# Replacements in an antibody Fv against CyaY

The target was the iron-sulfur cluster assembly protein CyaY from Verminephrobacter eiseniae.

Target sequence: MTDLEFMDHAEKLLLAVERSCDRINETTDADLDSQRSGGMLTLVFPNRSQIVINLQKPLHEVWMAARSGGYHYRFDGHAWQDSKGAGEFFACLGRDATVQSGRPLQFAA

Starting Fv, with heavy (HC) and light (LC) chains each numbered sequentially: VH: QVQLVQSGAEVKKPGASVKVSCKASGYTFTDYSMHWVRQAPGQGLEWVGWINTDSGEAFYAQKFRGRVTMTRDTSISTAYMELSRLRSDDTAVYYCARQIIEGSYISMVLDPWGRGTLVTVSS VL: QAVLTQPPSVSGAPGQRVTISCTGSSSDIVVFVWVHWYQQLPGTAPKLLIYEDDDRASGVPDRFSGSKSGTSASLAITGLQAEDEADYYCQSSDLTLRTSVFGGGTQLTVL

Structure prediction before any mutation:
Amino acid sequence: MTDLEFMDHAEKLLLAVERSCDRINETTDADLDSQRSGGMLTLVFPNRSQIVINLQKPLHEVWMAARSGGYHYRFDGHAWQDSKGAGEFFACLGRDATVQSGRPLQFAA
Amino acid sequence: QVQLVQSGAEVKKPGASVKVSCKASGYTFTDYSMHWVRQAPGQGLEWVGWINTDSGEAFYAQKFRGRVTMTRDTSISTAYMELSRLRSDDTAVYYCARQIIEGSYISMVLDPWGRGTLVTVSS
Amino acid sequence: QAVLTQPPSVSGAPGQRVTISCTGSSSDIVVFVWVHWYQQLPGTAPKLLIYEDDDRASGVPDRFSGSKSGTSASLAITGLQAEDEADYYCQSSDLTLRTSVFGGGTQLTVL
């Protein structure tokens, strides 16, 4: 995978996270705040906890930092998979966001 | 072979400024951020700040904001830290250290370190 | 800004196991995601030992190991040797400010 291909898939991931946040805020009172700066997207929850998503272009990875820990994801042609087997990016994000918000939340590609 | 070579020891009076340099070799300078960490005599490590060597954007520990400026010259692979309005408690060894995980804002692993530059502030 | 707390000193006899703790602040603003460990031998610059909680840097013996649970991280040294007598620092990031922080350091004495 080239750097250009990585950035294309990674930007789609970031956009999908932002769209999921918009949908959640439109359909619930979860009140998620998302902030993008360069290759970093930060989700802030009402309890002031955060999830940080960061692009690692030289590695062709997307990194996630949540209260539960840090994770590395690689694109397999269909989905972003954790390098240590913890699962698919949007499923993992949904689980951590659920814990940090105190309510069920789902994120989708 | 990755190396960070720092400028020599400095003696300054209170109120002066100091500019410490860190010349990198053995890697592509703009691919890795540079950090500055100080250690006063007999004390622990204190993080001062970092600079993105490609963009020139810098971030500083709150304690040093308003007194520290970090810059770089990419044509000579050199990072700089300037500390102004020096006080006697700024006496320390100042280290540069390379961040080895490229482009990360969430994992700031430092390897290698320079040998340090002693800055002494005395009247 | 994040605070990392380490015991100021620990000691052990040659061949023993010691652990050094690193505890993050209770603030919800600070994410204690990855912890890195450095060894500083007397009169030298710090040297990377462990990064991202439990990964050893190149050339570091396997008797050094790291772990993390919640906001507490631990560096373990087994088969303690005289050359392990040094200062040890943990480090993590403040993701909100995009800054880093060191623990206060732990002096290891080998008796």

All structures were computed, and every statement about binding is a prediction from a modeled interface rather than a measurement.

## 1. Mutant HC S107N

With HC S107N, computed binding went up, and the mutant became the current lead. This CDR-H3 residue lay against target W63 both as serine and as asparagine. The larger amide may have fitted the indole ring better, although the unchanged contact did not establish a cause.

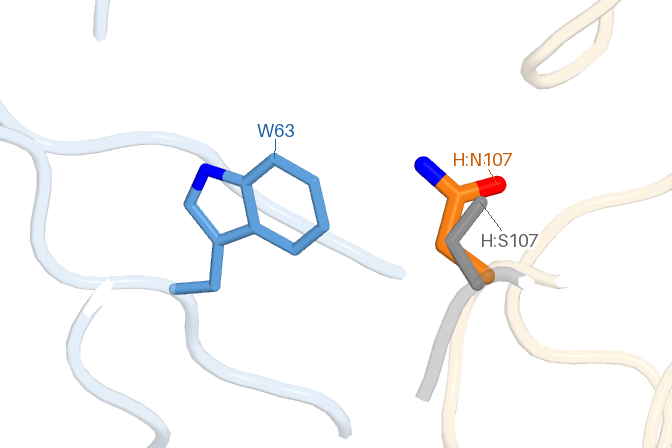
HC S107N beside target W63, with the old side chain in gray, the new one in orange and target residues in blue. Here and below, any dashes link polar atoms that lie close in one sampled model; the text counts only contacts that most of the models share.

## 2. Mutant HC E102S, HC Y105F

Together, HC E102S and Y105F left computed binding about the same and were not kept. In CDR-H3, position 102 only grazed target Q56 with or without its charge, and the ring at 105 stayed on target M40 without its hydroxyl. HC I101 gained packing against target Q56 and L59, and HC S104 hydrogen-bonded to target N54. Losing the salt bridge from LC D54 to target K84 may have offset these gains.

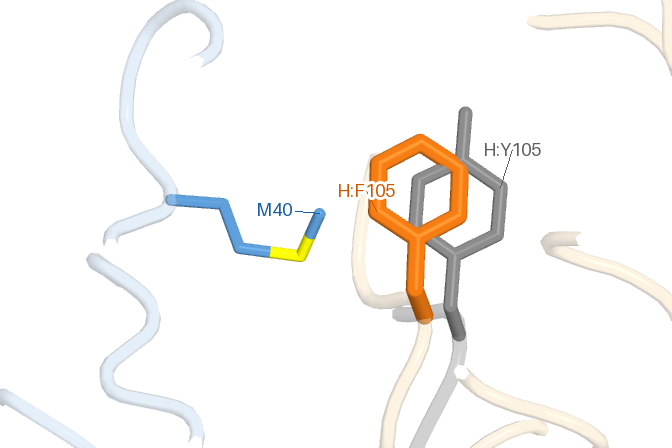
HC Y105F beside target M40.

## 3. Mutant LC I29V

LC I29V was computed to be slightly unfavorable, so the current lead stood. Neither side chain at this CDR-L1 position held a consistent target contact. However, LC W34 came off target W63, and LC T96 lost its hydrogen bond to target Q50, suggesting an indirect cost of the shorter side chain.

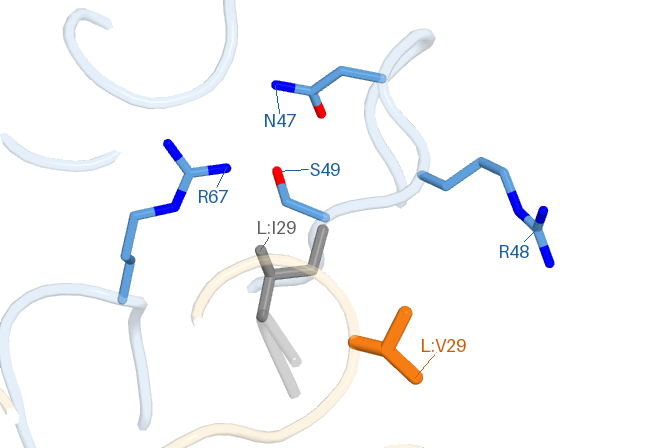
LC I29V with target N47, R48, S49 and R67.

## 4. Mutant HC M34I

The CDR-H1 replacement HC M34I made little difference to predicted binding and was set aside. Neither hydrophobic residue engaged the target directly. Elsewhere, LC I29 settled against target R48, while the LC D55 salt bridge to target K84 and the LC T96 hydrogen bond to target Q50 disappeared.

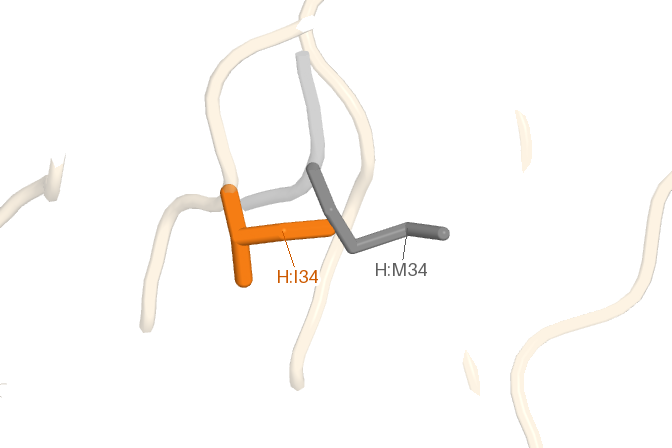
HC M34I, with no target residue near enough to be shown.

## 5. Mutant LC R98I

LC R98I made the Fv less likely to bind, by the model, and was dropped. Both residues at this CDR-L3 position merely brushed target M40. HC G103, S104 and Y105 gained hydrogen bonds to target N54, but LC D55 parted from target K84 and LC T96 from target Q50. Mutant 4 had tolerated the same losses, so the contacts did not readily explain the decline.

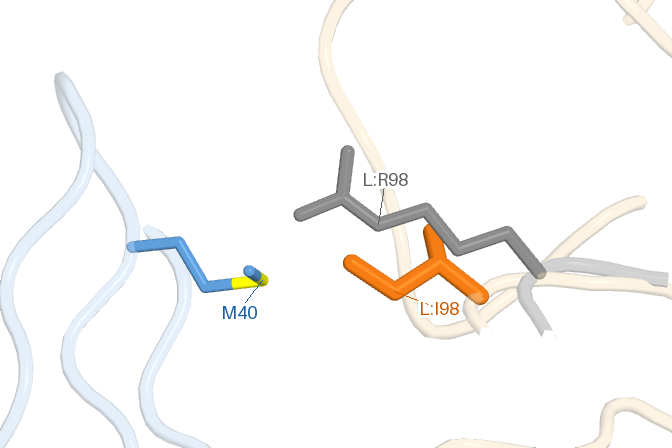
LC R98I beside target M40.

## 6. Mutant HC G103H, LC I29D

Computed binding held roughly level with HC G103H and LC I29D, and neither was retained. In CDR-H3, histidine gave up the glycine's marginal contact with target N54. The new CDR-L1 aspartate, like the isoleucine before it, found no stable partner. LC V30 gained packing against target A66, while LC T96 lost its bond to target Q50.

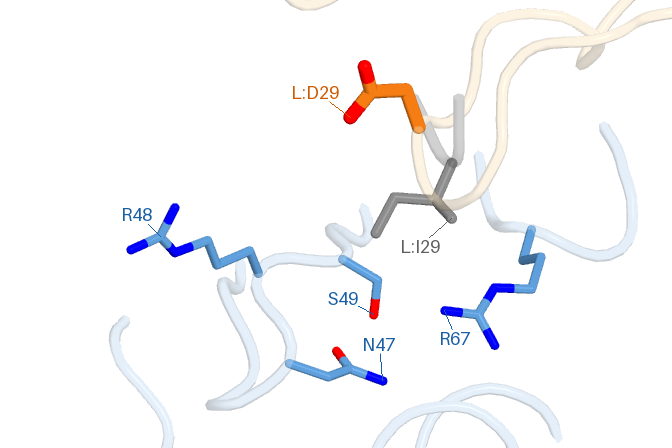
LC I29D with target N47, R48, S49 and R67.

## 7. Mutant HC E102S, HC Y105F, LC I29D

Combining HC E102S, HC Y105F and LC I29D was computed to be about neutral, leaving the current lead in place. HC position 102 still skimmed target Q56, and HC position 105 still rested on target M40. This time LC D29 lay against target R67 and formed a salt bridge with it. The charges were complementary, but pairing them brought no evident net benefit.

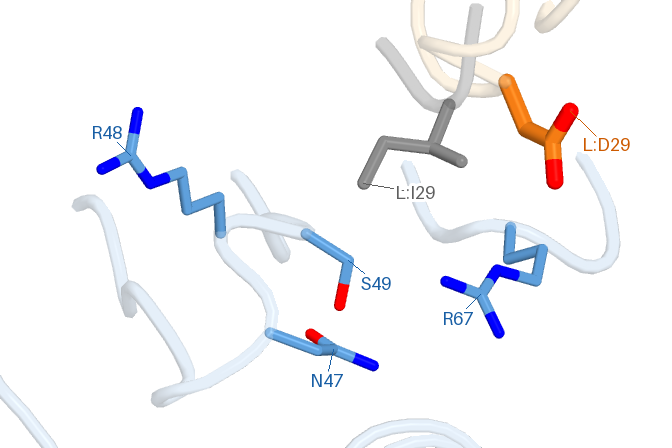
LC I29D near target N47, R48, S49 and R67.

## 8. Mutant LC I29D, LC F32L

The CDR-L1 pair LC I29D and F32L was computed to be favorable, and both entered the current lead. LC D29 formed a salt bridge to target R67, which isoleucine could not offer, while LC T96 lost its bond to target Q50. LC position 32 had no lasting target contact as either residue. Because the bridge had appeared without a gain in mutant 7, leucine may have helped by altering how the loop sat, but it was not tested alone.

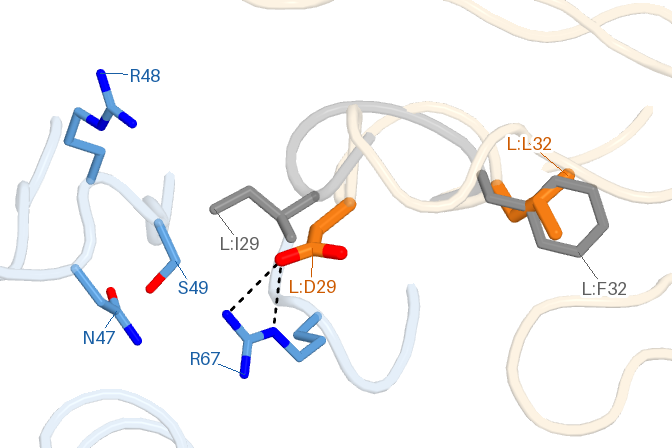
LC I29D and F32L with target N47, R48, S49 and R67.

## 9. Mutant HC T53P, HC Q99A, HC V109Y

HC T53P, Q99A and V109Y raised computed binding, and all three were carried forward. Neither position 53 in CDR-H2 nor positions 99 and 109 in CDR-H3 touched the target consistently, before or after. Proline restricts the backbone, and the other replacements changed side-chain bulk, so better support for the loops was plausible. The contacts offered no explanation, and no single replacement could be credited.

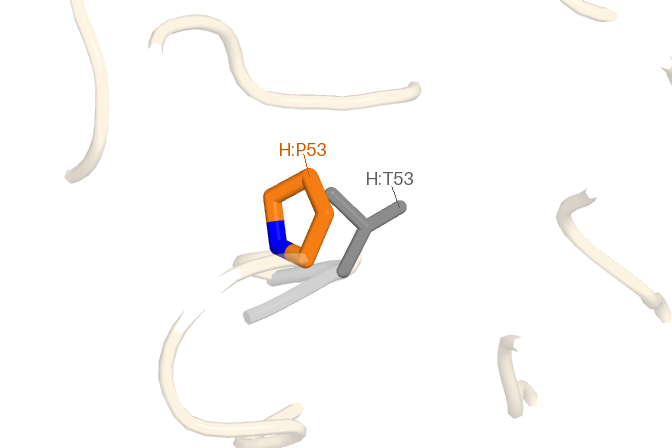
HC T53P, with no target residue close enough to appear.

## 10. Mutant HC I101G, LC V33I

With HC I101G and LC V33I, the Fv was about as likely to bind, by the model, and the current lead stayed. In CDR-L1, isoleucine preserved the packing against target A65 and the backbone hydrogen bond with target G70, but lost target G69. In CDR-H3, glycine grazed target Q56 and W63, where isoleucine had held no firm contact. HC D31 and Y32 reached target P58 and HC I100 reached target L59, while LC V31 left target R67, apparently an even trade.

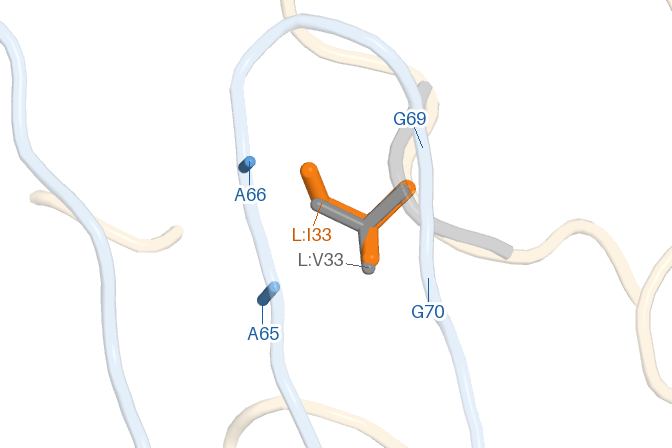
LC V33I with target A65, A66, G69 and G70.

## 11. Mutant LC S27Q, LC V33Y, LC L95R

LC S27Q, V33Y and L95R sent computed binding down and were discarded. In CDR-L1, position 27 remained off the target, while the tyrosine kept target A65 and the backbone bond to G70 but lost G69. In CDR-L3, arginine lay against target V52, whereas leucine had only brushed target Q50.

HC I101, HC S104 and LC E52 gained packing against target P58, N54 and H72, respectively, but HC Y105 came off target M40. That loss, or placing a charge beside a hydrophobic valine, may have been costly; the replacements were not separated.

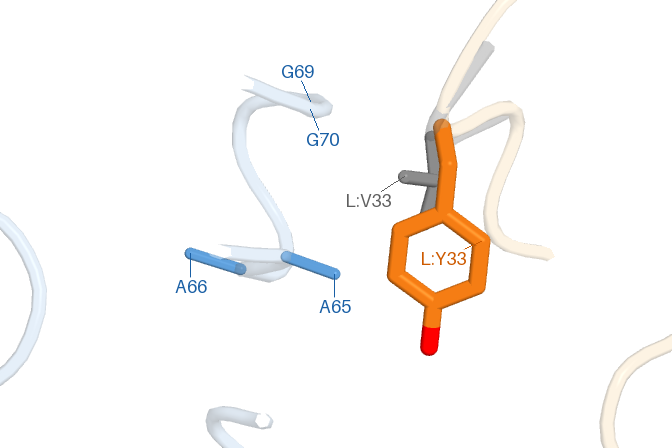
LC V33Y with target A65, A66, G69 and G70.

## 12. Mutant LC L95S

LC L95S was computed to be unfavorable and was not kept. Leucine had lightly touched target Q50, and serine made similarly faint contact with target Q50 and V52. HC S104 met target W63, and hydrogen bonds formed from the HC Y105 backbone to target N54 and from LC T96 to target Q50. However, LC V31 left target R67, and LC V33 lost its backbone bond with target G70. Leucine may therefore have helped hold CDR-L1 in place.

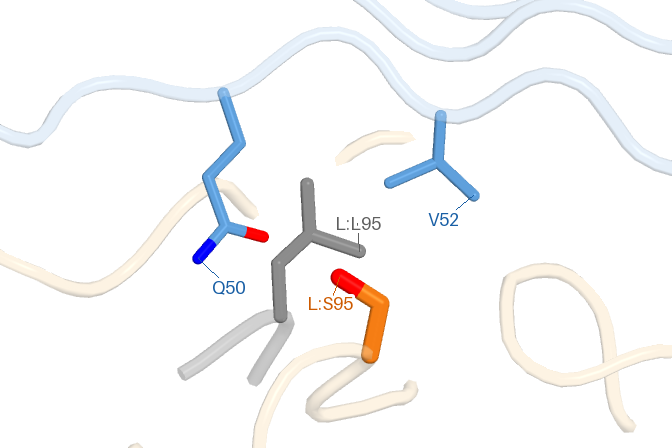
LC L95S beside target Q50 and V52.

## 13. Mutant HC Y105F

Computed binding went up slightly with HC Y105F alone, which joined the current lead. Tyrosine had rested on target M40, and phenylalanine reached target V52 as well. Removing the hydroxyl plausibly suited this hydrophobic patch. The small benefit seemed to depend on context, since mutants 2 and 7 had shown neither the added contact nor a gain.

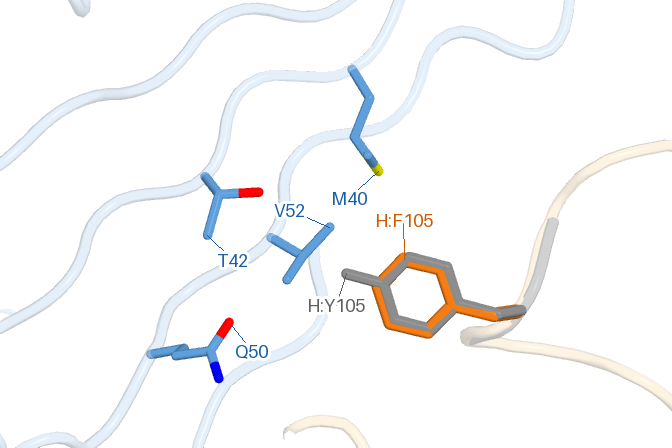
HC Y105F with target M40, T42, Q50 and V52.

## 14. Mutant LC D29V

LC D29V left computed binding essentially unchanged, so the aspartate stayed. Valine gave up the salt bridge to target R67 and found no other partner, and HC F105 slipped off target V52. Meanwhile, LC D28 packed against target R48 and hydrogen-bonded to the backbone of target S49, and HC I100 met target L59. These contacts may have compensated, and the bridge appeared dispensable.

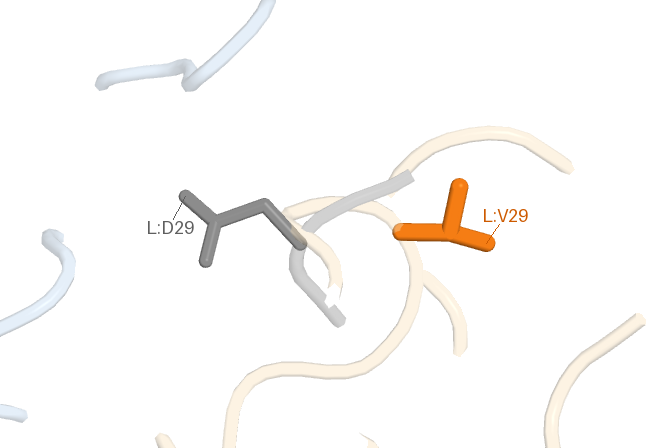
LC D29V, with the old binder laid onto the new pose and no target residue near enough to be shown.

## The final design and what the predictions favored

Mutant 13 was the best overall, carrying HC T53P, Q99A, Y105F, S107N and V109Y with LC I29D and F32L. By the model, it was far more likely to bind than the starting Fv, although confidence in its interface was moderate.

Final sequence: VH: QVQLVQSGAEVKKPGASVKVSCKASGYTFTDYSMHWVRQAPGQGLEWVGWINPDSGEAFYAQKFRGRVTMTRDTSISTAYMELSRLRSDDTAVYYCARAIIEGSFINMYLDPWGRGTLVTVSS VL: QAVLTQPPSVSGAPGQRVTISCTGSSSDDVVLVWVHWYQQLPGTAPKLLIYEDDDRASGVPDRFSGSKSGTSASLAITGLQAEDEADYYCQSSDLTLRTSVFGGGTQLTVL

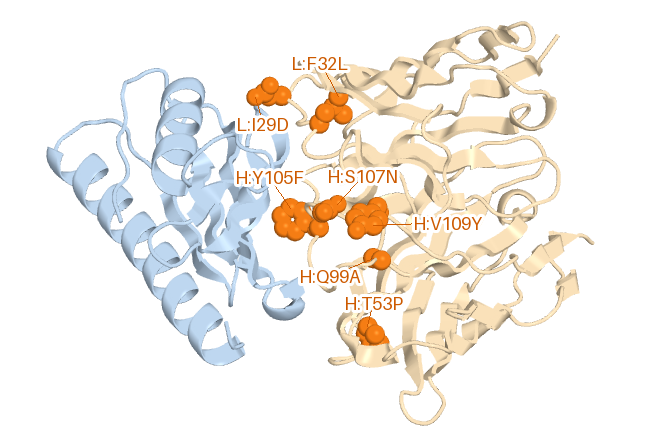
The whole final complex, with the target in pale blue, the binder in pale orange and side chains that differ from the start as orange spheres.

The predictions favored largely hydrophobic coverage of the target's strands. HC I101, S104, I106 and N107 gathered around target W63, with asparagine preferred to serine at 107, and HC F105 held a slight edge over tyrosine at target M40 and V52. LC W34 spanned target W63, G70, Y71 and H72. Compact LC V33 fitted against target A65 and G69 while bonding to the G70 backbone.

Acidic side chains complemented this core. LC E52 hydrogen-bonded to target H72, and LC D54 and D55 paired with target K84, though none of these was varied. LC D29 joined LC V31 at target R67 but was replaceable.

The predictions also favored keeping LC L32 with D29, and HC P53, A99 and Y109 as a set. They argued against serine at LC 95, isoleucine at LC 98, and the combination of LC Q27, Y33 and R95. Each of those mutants gained contacts yet lowered computed binding, so even residues with little direct contact were worth preserving.